# Fitting a minibinder to the proline-rich turns of kinesin light chain

Proline is the signature residue of this site on kinesin light chain from Rotaria. It recurs, often in pairs, in the turns between the target's helices, alongside leucines, histidines and exposed backbone.

Target sequence, possibly one domain of the protein: MGEYSKAHSSYERALDIDKKVLPPNHPDLASDYNNIGLVYDKMGEYSKALSSYERSLEIRKIALPPNHPDLASSYNNIGAVYYNMGEYTKALSSYERALEIRKIALPPNHPDLATSYNNIGMVYDKMGEYSKALSSHERSLEIRKIALPPNHPDLAYSYNGIGAVYYNMGEYSKALSYYEKAQHIWKKSLPTNHPYIEGVKRNIEDVKKKM

The minibinder has 94 residues and lays two helices across these turns.

Starting design: MSEEEKEARLEELYQEAQRVDDAYKKKEGALEKESAKKVGKILRAKQEGMSKEEADRLLDEVRKELQKQLAGPMKEYQKQYDEVIKQIQEVKAQ

The two are predicted to dock like this:
Amino acid sequence: MGEYSKAHSSYERALDIDKKVLPPNHPDLASDYNNIGLVYDKMGEYSKALSSYERSLEIRKIALPPNHPDLASSYNNIGAVYYNMGEYTKALSSYERALEIRKIALPPNHPDLATSYNNIGMVYDKMGEYSKALSSHERSLEIRKIALPPNHPDLAYSYNGIGAVYYNMGEYSKALSYYEKAQHIWKKSLPTNHPYIEGVKRNIEDVKKKM
Amino acid sequence: MSEEEKEARLEELYQEAQRVDDAYKKKEGALEKESAKKVGKILRAKQEGMSKEEADRLLDEVRKELQKQLAGPMKEYQKQYDEVIKQIQEVKAQ
């Protein structure tokens, strides 16, 4: 709590200082608003996070061409806030805009494309659109399998996401299989008590209760 | 190719993909830094009396110039990265 409050105060001071020496809408202000948005999101202040991220996006649109990767990052951040608010239709729209930009700006099979597909899959899962969720997560996993080493923790993140979709579909044997794949990789790639390892352990326990 | 040789080659290729990525990000960042200086001058001129219409026209020119400066490097980056990925796929298929 105090750590985020301190970070927020520091970023607001940086913004105030920059506003005194920079013209309105200067590109450096976009970084200030993005940092403030990040802190508000972590504090659960979603309306303020959105306002800050949207200000950052508007500034970036002034300075950058329309398919610049930083615009994709802004849309991704806005999508994440909407996801945390439970506004899944708006989250999906923002994540799809980020994906559209990344498809133009990045090579095929780049890991950042996999992140976009993963986020879209998570939204579809929350919306109960399980076929689309699986399709998105599988595209994410396909990219990560091509582009990343076999024990990379992001592969486990994809396996865990697919497991969650199968769990929500009532396909518990499949859910367990994917959760166990995720657990295997995270135990090899992350520190012993990492929150992801604890989380997938709980997921495995939960699915076994349903079997 | 032995399993040991295959693993060593894949590690080299994963590192090469990262180097291609880092080199492009560095070039993109340098061009953006120069472009931001131009944007800053235009925004200051607007603050000092330049019309919104003239400032918007000049900002559009800066964005188009940056896009033009990035187009060749972005195409080459995409080609280089895709080539490394193809080599990864070929080694994995052996």

Every structure and binding verdict here comes from computation, with nothing measured. Each mutant makes one substitution in the working design, the best binder so far, and is compared with it.

## 1. E32R

Problem: Is the E32R mutant a poorer binder than the starting design?

Solution: Yes, it is predicted to be poorer. In helix 1, E32 hydrogen-bonds to target H68 but sits near the like charge of target D70. Arginine forms a salt bridge with D70 and rests on target L64, while binder E28 takes over the bond to H68. Direct contact between position 32 and the histidine seems to matter more than pairing the charges.

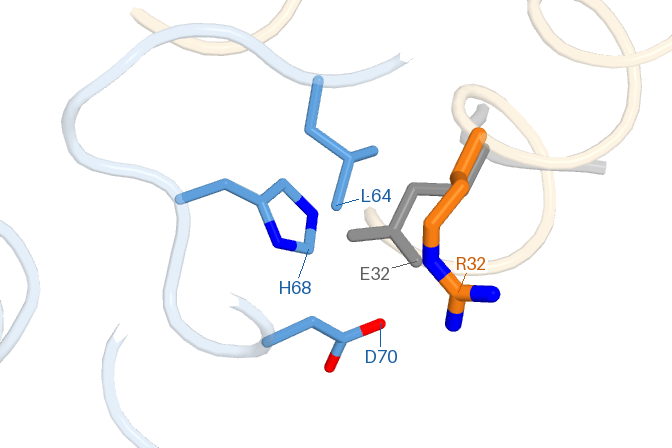
E32R with target L64, H68 and D70, showing the old side chain in gray, the new one in orange and target residues in blue. In every panel, a dashed line is a polar contact in that particular model; the text follows the consensus of the predictions, so the two can differ.

## 2. R44F

Problem: True or false: would R44F cost the design some binding?

Solution: True, and the predicted loss is large. R44, in helix 1, hydrogen-bonds to the backbone of target V21, which a phenylalanine side chain cannot do. That may be the cause, but the mutant cannot be placed reliably on the target.

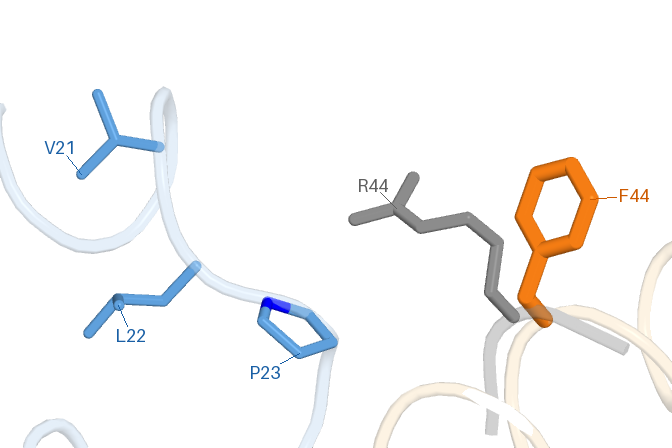
R44F with target V21, L22 and P23.

## 3. Q89F

Problem: Is binding preserved in the Q89F mutant?

Solution: No, predicted binding is reduced. Q89 lies against target I146 near the end of helix 2, whereas phenylalanine finds no lasting contact. Extra hydrophobicity apparently offers little unless the side chain settles against its neighbor.

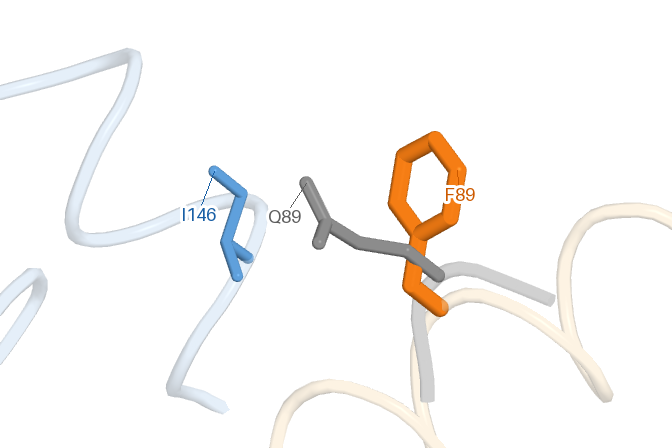
Q89F with target I146.

## 4. L59W

Problem: Is L59W positive, negative or null for affinity?

Solution: Most likely strongly negative, by prediction. L59, in helix 2, makes a nonpolar contact with target I62. Tryptophan may be too bulky here, though the modelled complex is too uncertain to confirm it.

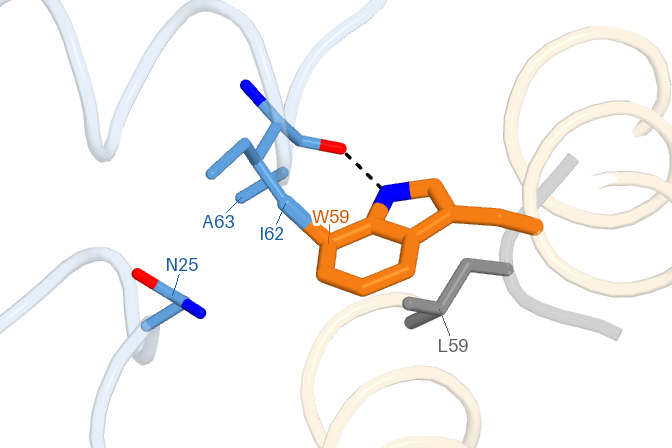
L59W with target N25, I62 and A63.

## 5. Y81N

Problem: Would Y81N tighten or loosen the grip on the target?

Solution: It is expected to loosen it greatly. From helix 2, Y81 leans on target P107 and H110, while the smaller asparagine reaches only the proline. Binder Q78 also loses its hydrogen bond to the backbone of target I104 and its contact with target L106, suggesting that the ring supports the surrounding patch.

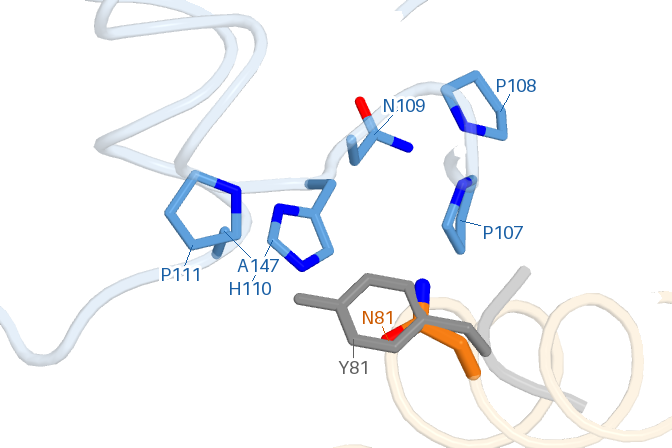
Y81N with target P107 through P111 and A147.

## 6. I85A

Problem: Does I85A make a poorer binder than the working design?

Solution: Yes, a far poorer one in the model. I85, in helix 2, nestles against target I146 and A147, but alanine only grazes I146. A lone methyl group is probably too small to cover this hydrophobic surface.

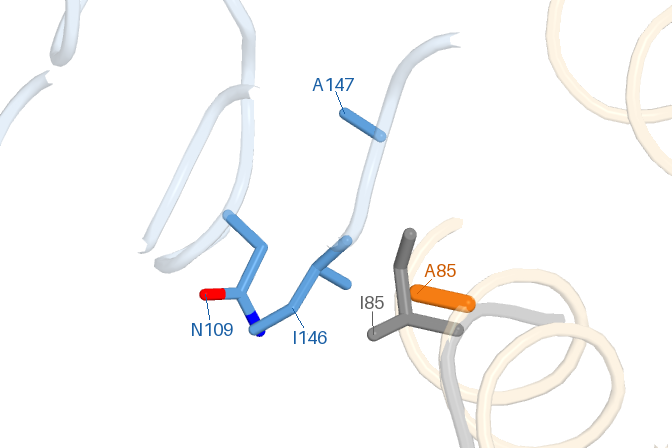
I85A with target N109, I146 and A147.

## 7. Q78H

Problem: True or false: would Q78H sacrifice some binding?

Solution: False; predicted binding improves. Histidine keeps this helix 2 position against target L106 and P107, and moves its hydrogen bond from the backbone of target I104 to that of A105. The rigid ring may fit the turn better, even though binder Q47 loses contact with target P23 and binder Y77 loses its bond to target H110. Q78H joins the working design.

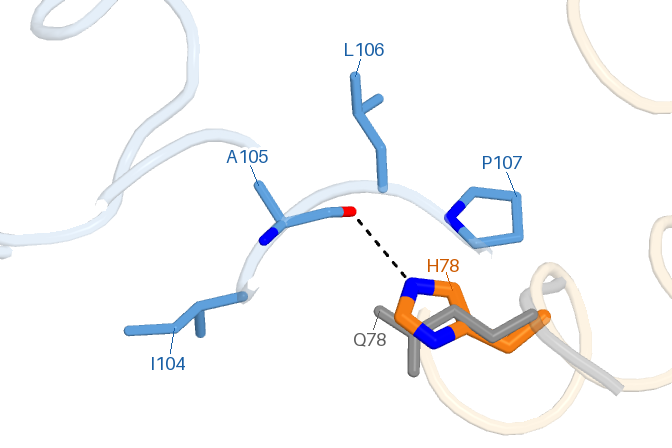
Q78H with target I104, A105, L106 and P107.

## 8. Y77V

Problem: Does binding survive Y77V intact?

Solution: No, computed binding falls. Y77, in helix 2, rests on target P107, while valine makes no consistent contact. Aromatic rings pack well against proline, and binder Q47's added contacts with target P23 and P24 do not appear to compensate.

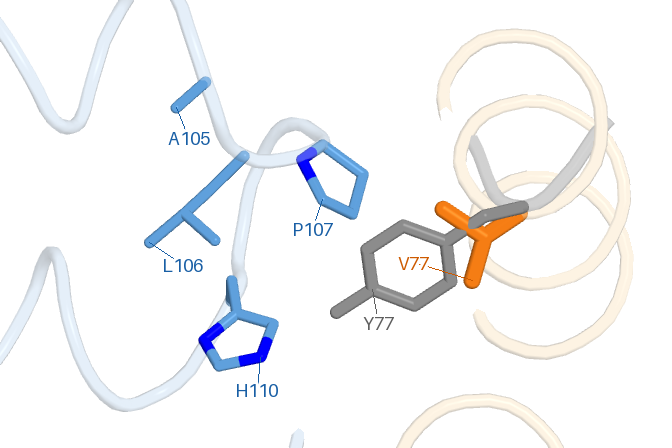
Y77V with target A105, L106, P107 and H110.

## 9. L43H

Problem: How does L43H rate for affinity: positive, negative or null?

Solution: Negative, most likely, with a large predicted drop. L43, in helix 1, sits against target P23, N25 and H26; histidine touches P24 instead. Binder V39 also leaves target P27, and binder R44 loses its bond to target V21. The polar ring seems to unsettle a patch that leucine fits.

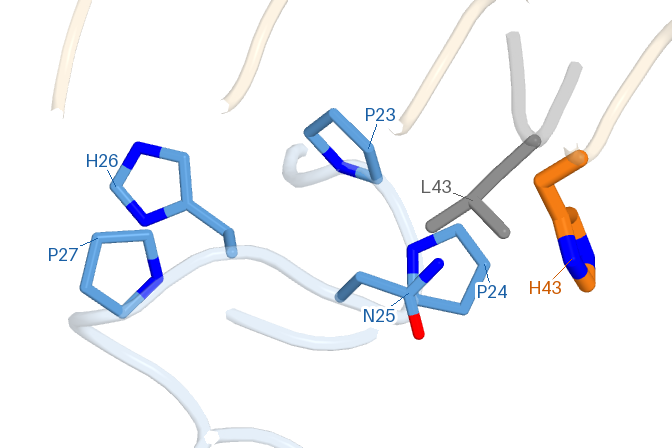
L43H with target P23 through P27.

## 10. Y81M

Problem: Would the hold on the target tighten or loosen with Y81M?

Solution: The modelled hold loosens sharply. Like asparagine, methionine keeps target P107 but loses H110. Binder Y77 regains its bond to that histidine and binder Q47 gains contacts, without rescuing the design. Both substitutions at position 81 suggest a need for a ring broad enough to meet both target residues.

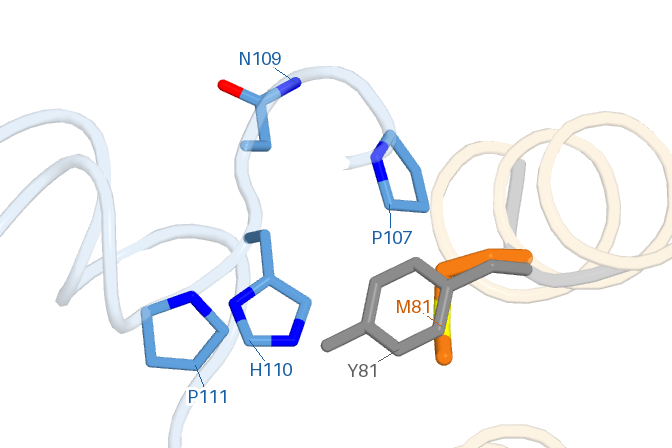
Y81M with target P107, N109, H110 and P111.

## 11. E32D

Problem: Is the E32D mutant a poorer binder than the working design?

Solution: No, it is predicted to be better. In the current working design, E32 touches target L64 and H68 without a hydrogen bond. Aspartate restores the bond to H68, and binder Y77 bonds to target H110 again. Target D70 remains close, so, as with E32R, engaging H68 seems to outweigh charge repulsion. E32D is carried forward.

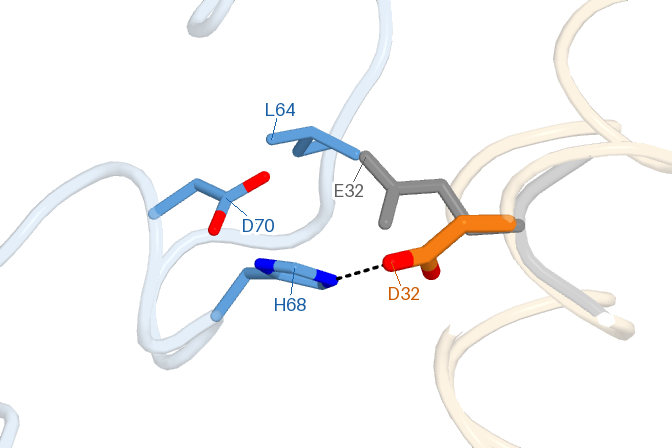
E32D with target L64, H68 and D70.

## 12. S2T

Problem: True or false: would S2T weaken binding?

Solution: False; predicted binding is retained. Neither side chain at this loop position stays in contact with the target. Binder Y77 loses its bond to target H110, for no evident reason and at no apparent cost. The working design keeps serine.

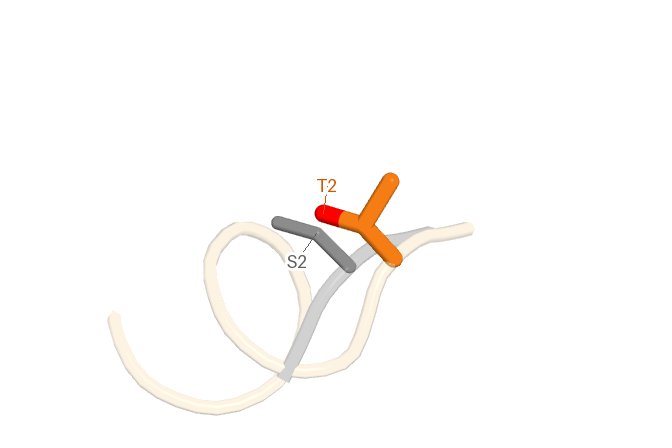
S2T, with no target residue close enough to draw.

## 13. Y14F

Problem: Is binding preserved with Y14F?

Solution: Yes, it is essentially preserved in the model. Both rings, in helix 1, cover target A147, L148 and P149. Removing the hydroxyl removes a hydrogen bond to the L148 backbone, so packing probably matters more here. Tyrosine stays.

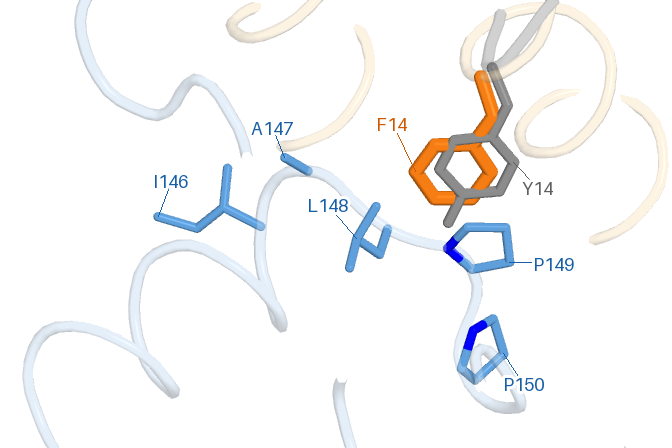
Y14F with target I146 through P150.

## 14. K92Q

Problem: Is the effect of K92Q on affinity positive, negative or null?

Solution: Most likely null, as computed. Near the tip of helix 2, both residues hydrogen-bond to the backbone of target K145, so the positive charge seems dispensable. The substitution is not adopted.

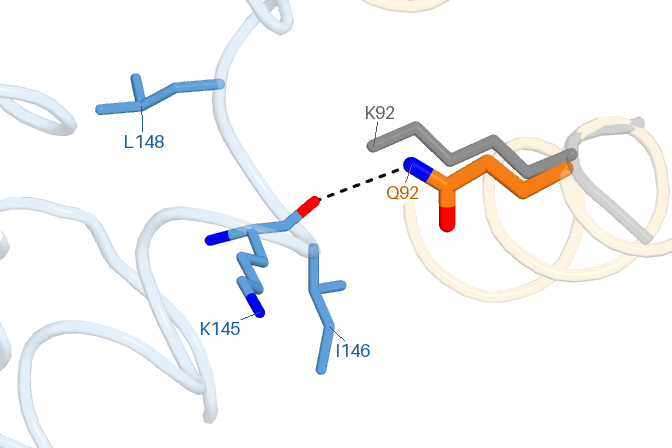
K92Q with target K145, I146 and L148.

## 15. K92Y

Problem: Would K92Y tighten or loosen the grip?

Solution: Likely neither, the prediction says. Tyrosine gives up the bond to target K145 and only brushes target P150. That bond therefore appears to contribute little, and lysine stays.

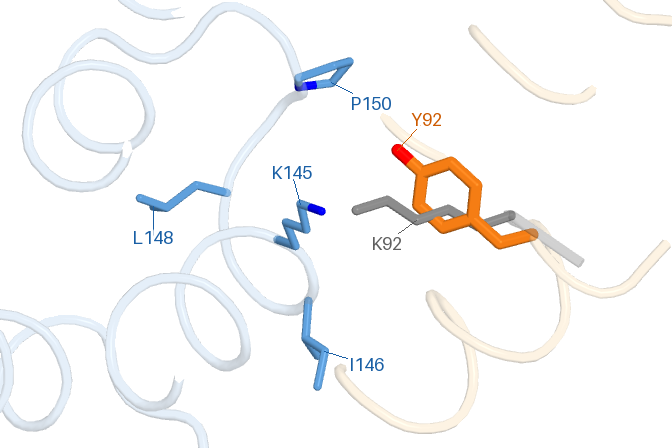
K92Y with target K145, I146, L148 and P150.

## 16. Q67K

Problem: Does the Q67K mutant bind less well than the working design?

Solution: No, it is predicted to be equivalent. Both side chains reach from helix 2 to target P65, plausibly using the methylene groups they have in common. Glutamine is kept.

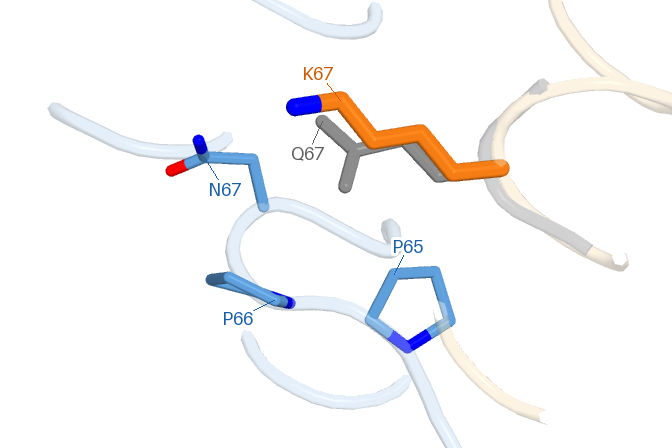
Q67K with target P65, P66 and N67.

## 17. G40Q

Problem: True or false: would G40Q cost some binding?

Solution: True, predicted binding declines. G40, in helix 1, scarcely meets target P23 and H26, while glutamine presses against both. Added contact does not by itself explain a loss, though crowding is possible. Glycine remains.

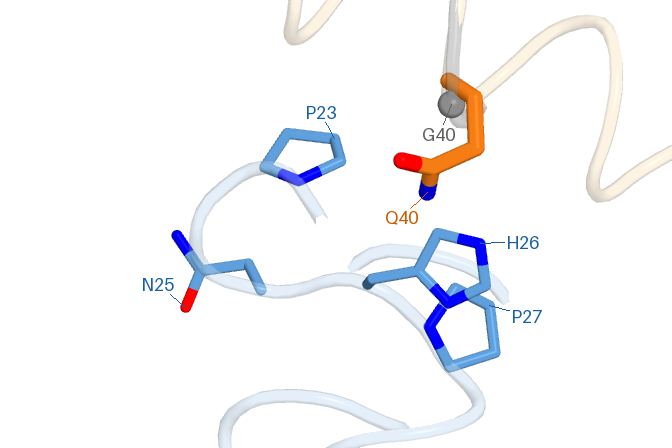
G40Q with target P23, N25, H26 and P27.

## What this target wants

The best design in the series carries Q78H and E32D. It is predicted to bind far better than the start, with a confidently modelled interface.

Final design: MSEEEKEARLEELYQEAQRVDDAYKKKEGALDKESAKKVGKILRAKQEGMSKEEADRLLDEVRKELQKQLAGPMKEYHKQYDEVIKQIQEVKAQ

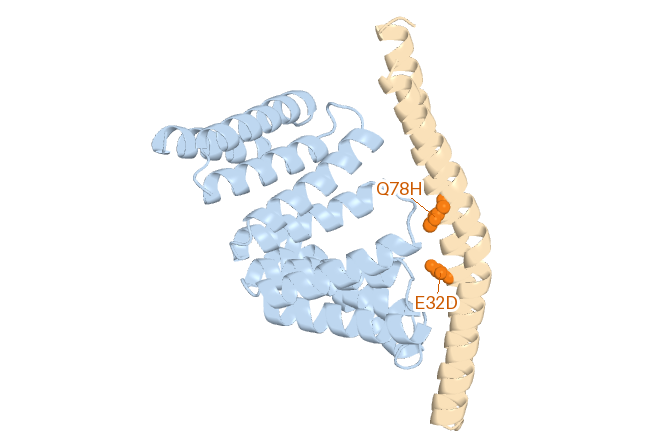
The final complex, with the target in pale blue, the binder in pale orange and the substituted binder side chains D32 and H78 as orange spheres.

The predictions favor rings around target P107: binder Y77, H78 and especially Y81, which also meets target H110. They favor branched hydrophobic side chains at binder positions 43, 59 and 85, facing target P23, I62 and I146 respectively. Among polar residues, they prefer binder D32 bonded to target H68, binder R44 bonded to the backbone of target V21, and binder Q89 resting on target I146.

Binder positions 2, 14, 67 and 92 tolerate the substitutions tried, although position 14 is tested only with another ring. The predictions argue against removing the binder's rings at 77 and 81, shrinking 85, enlarging 40 or 59, and placing histidine at 43 or phenylalanine at 44 or 89. They also disfavor arginine at 32, where a salt bridge comes at the price of direct contact with target H68.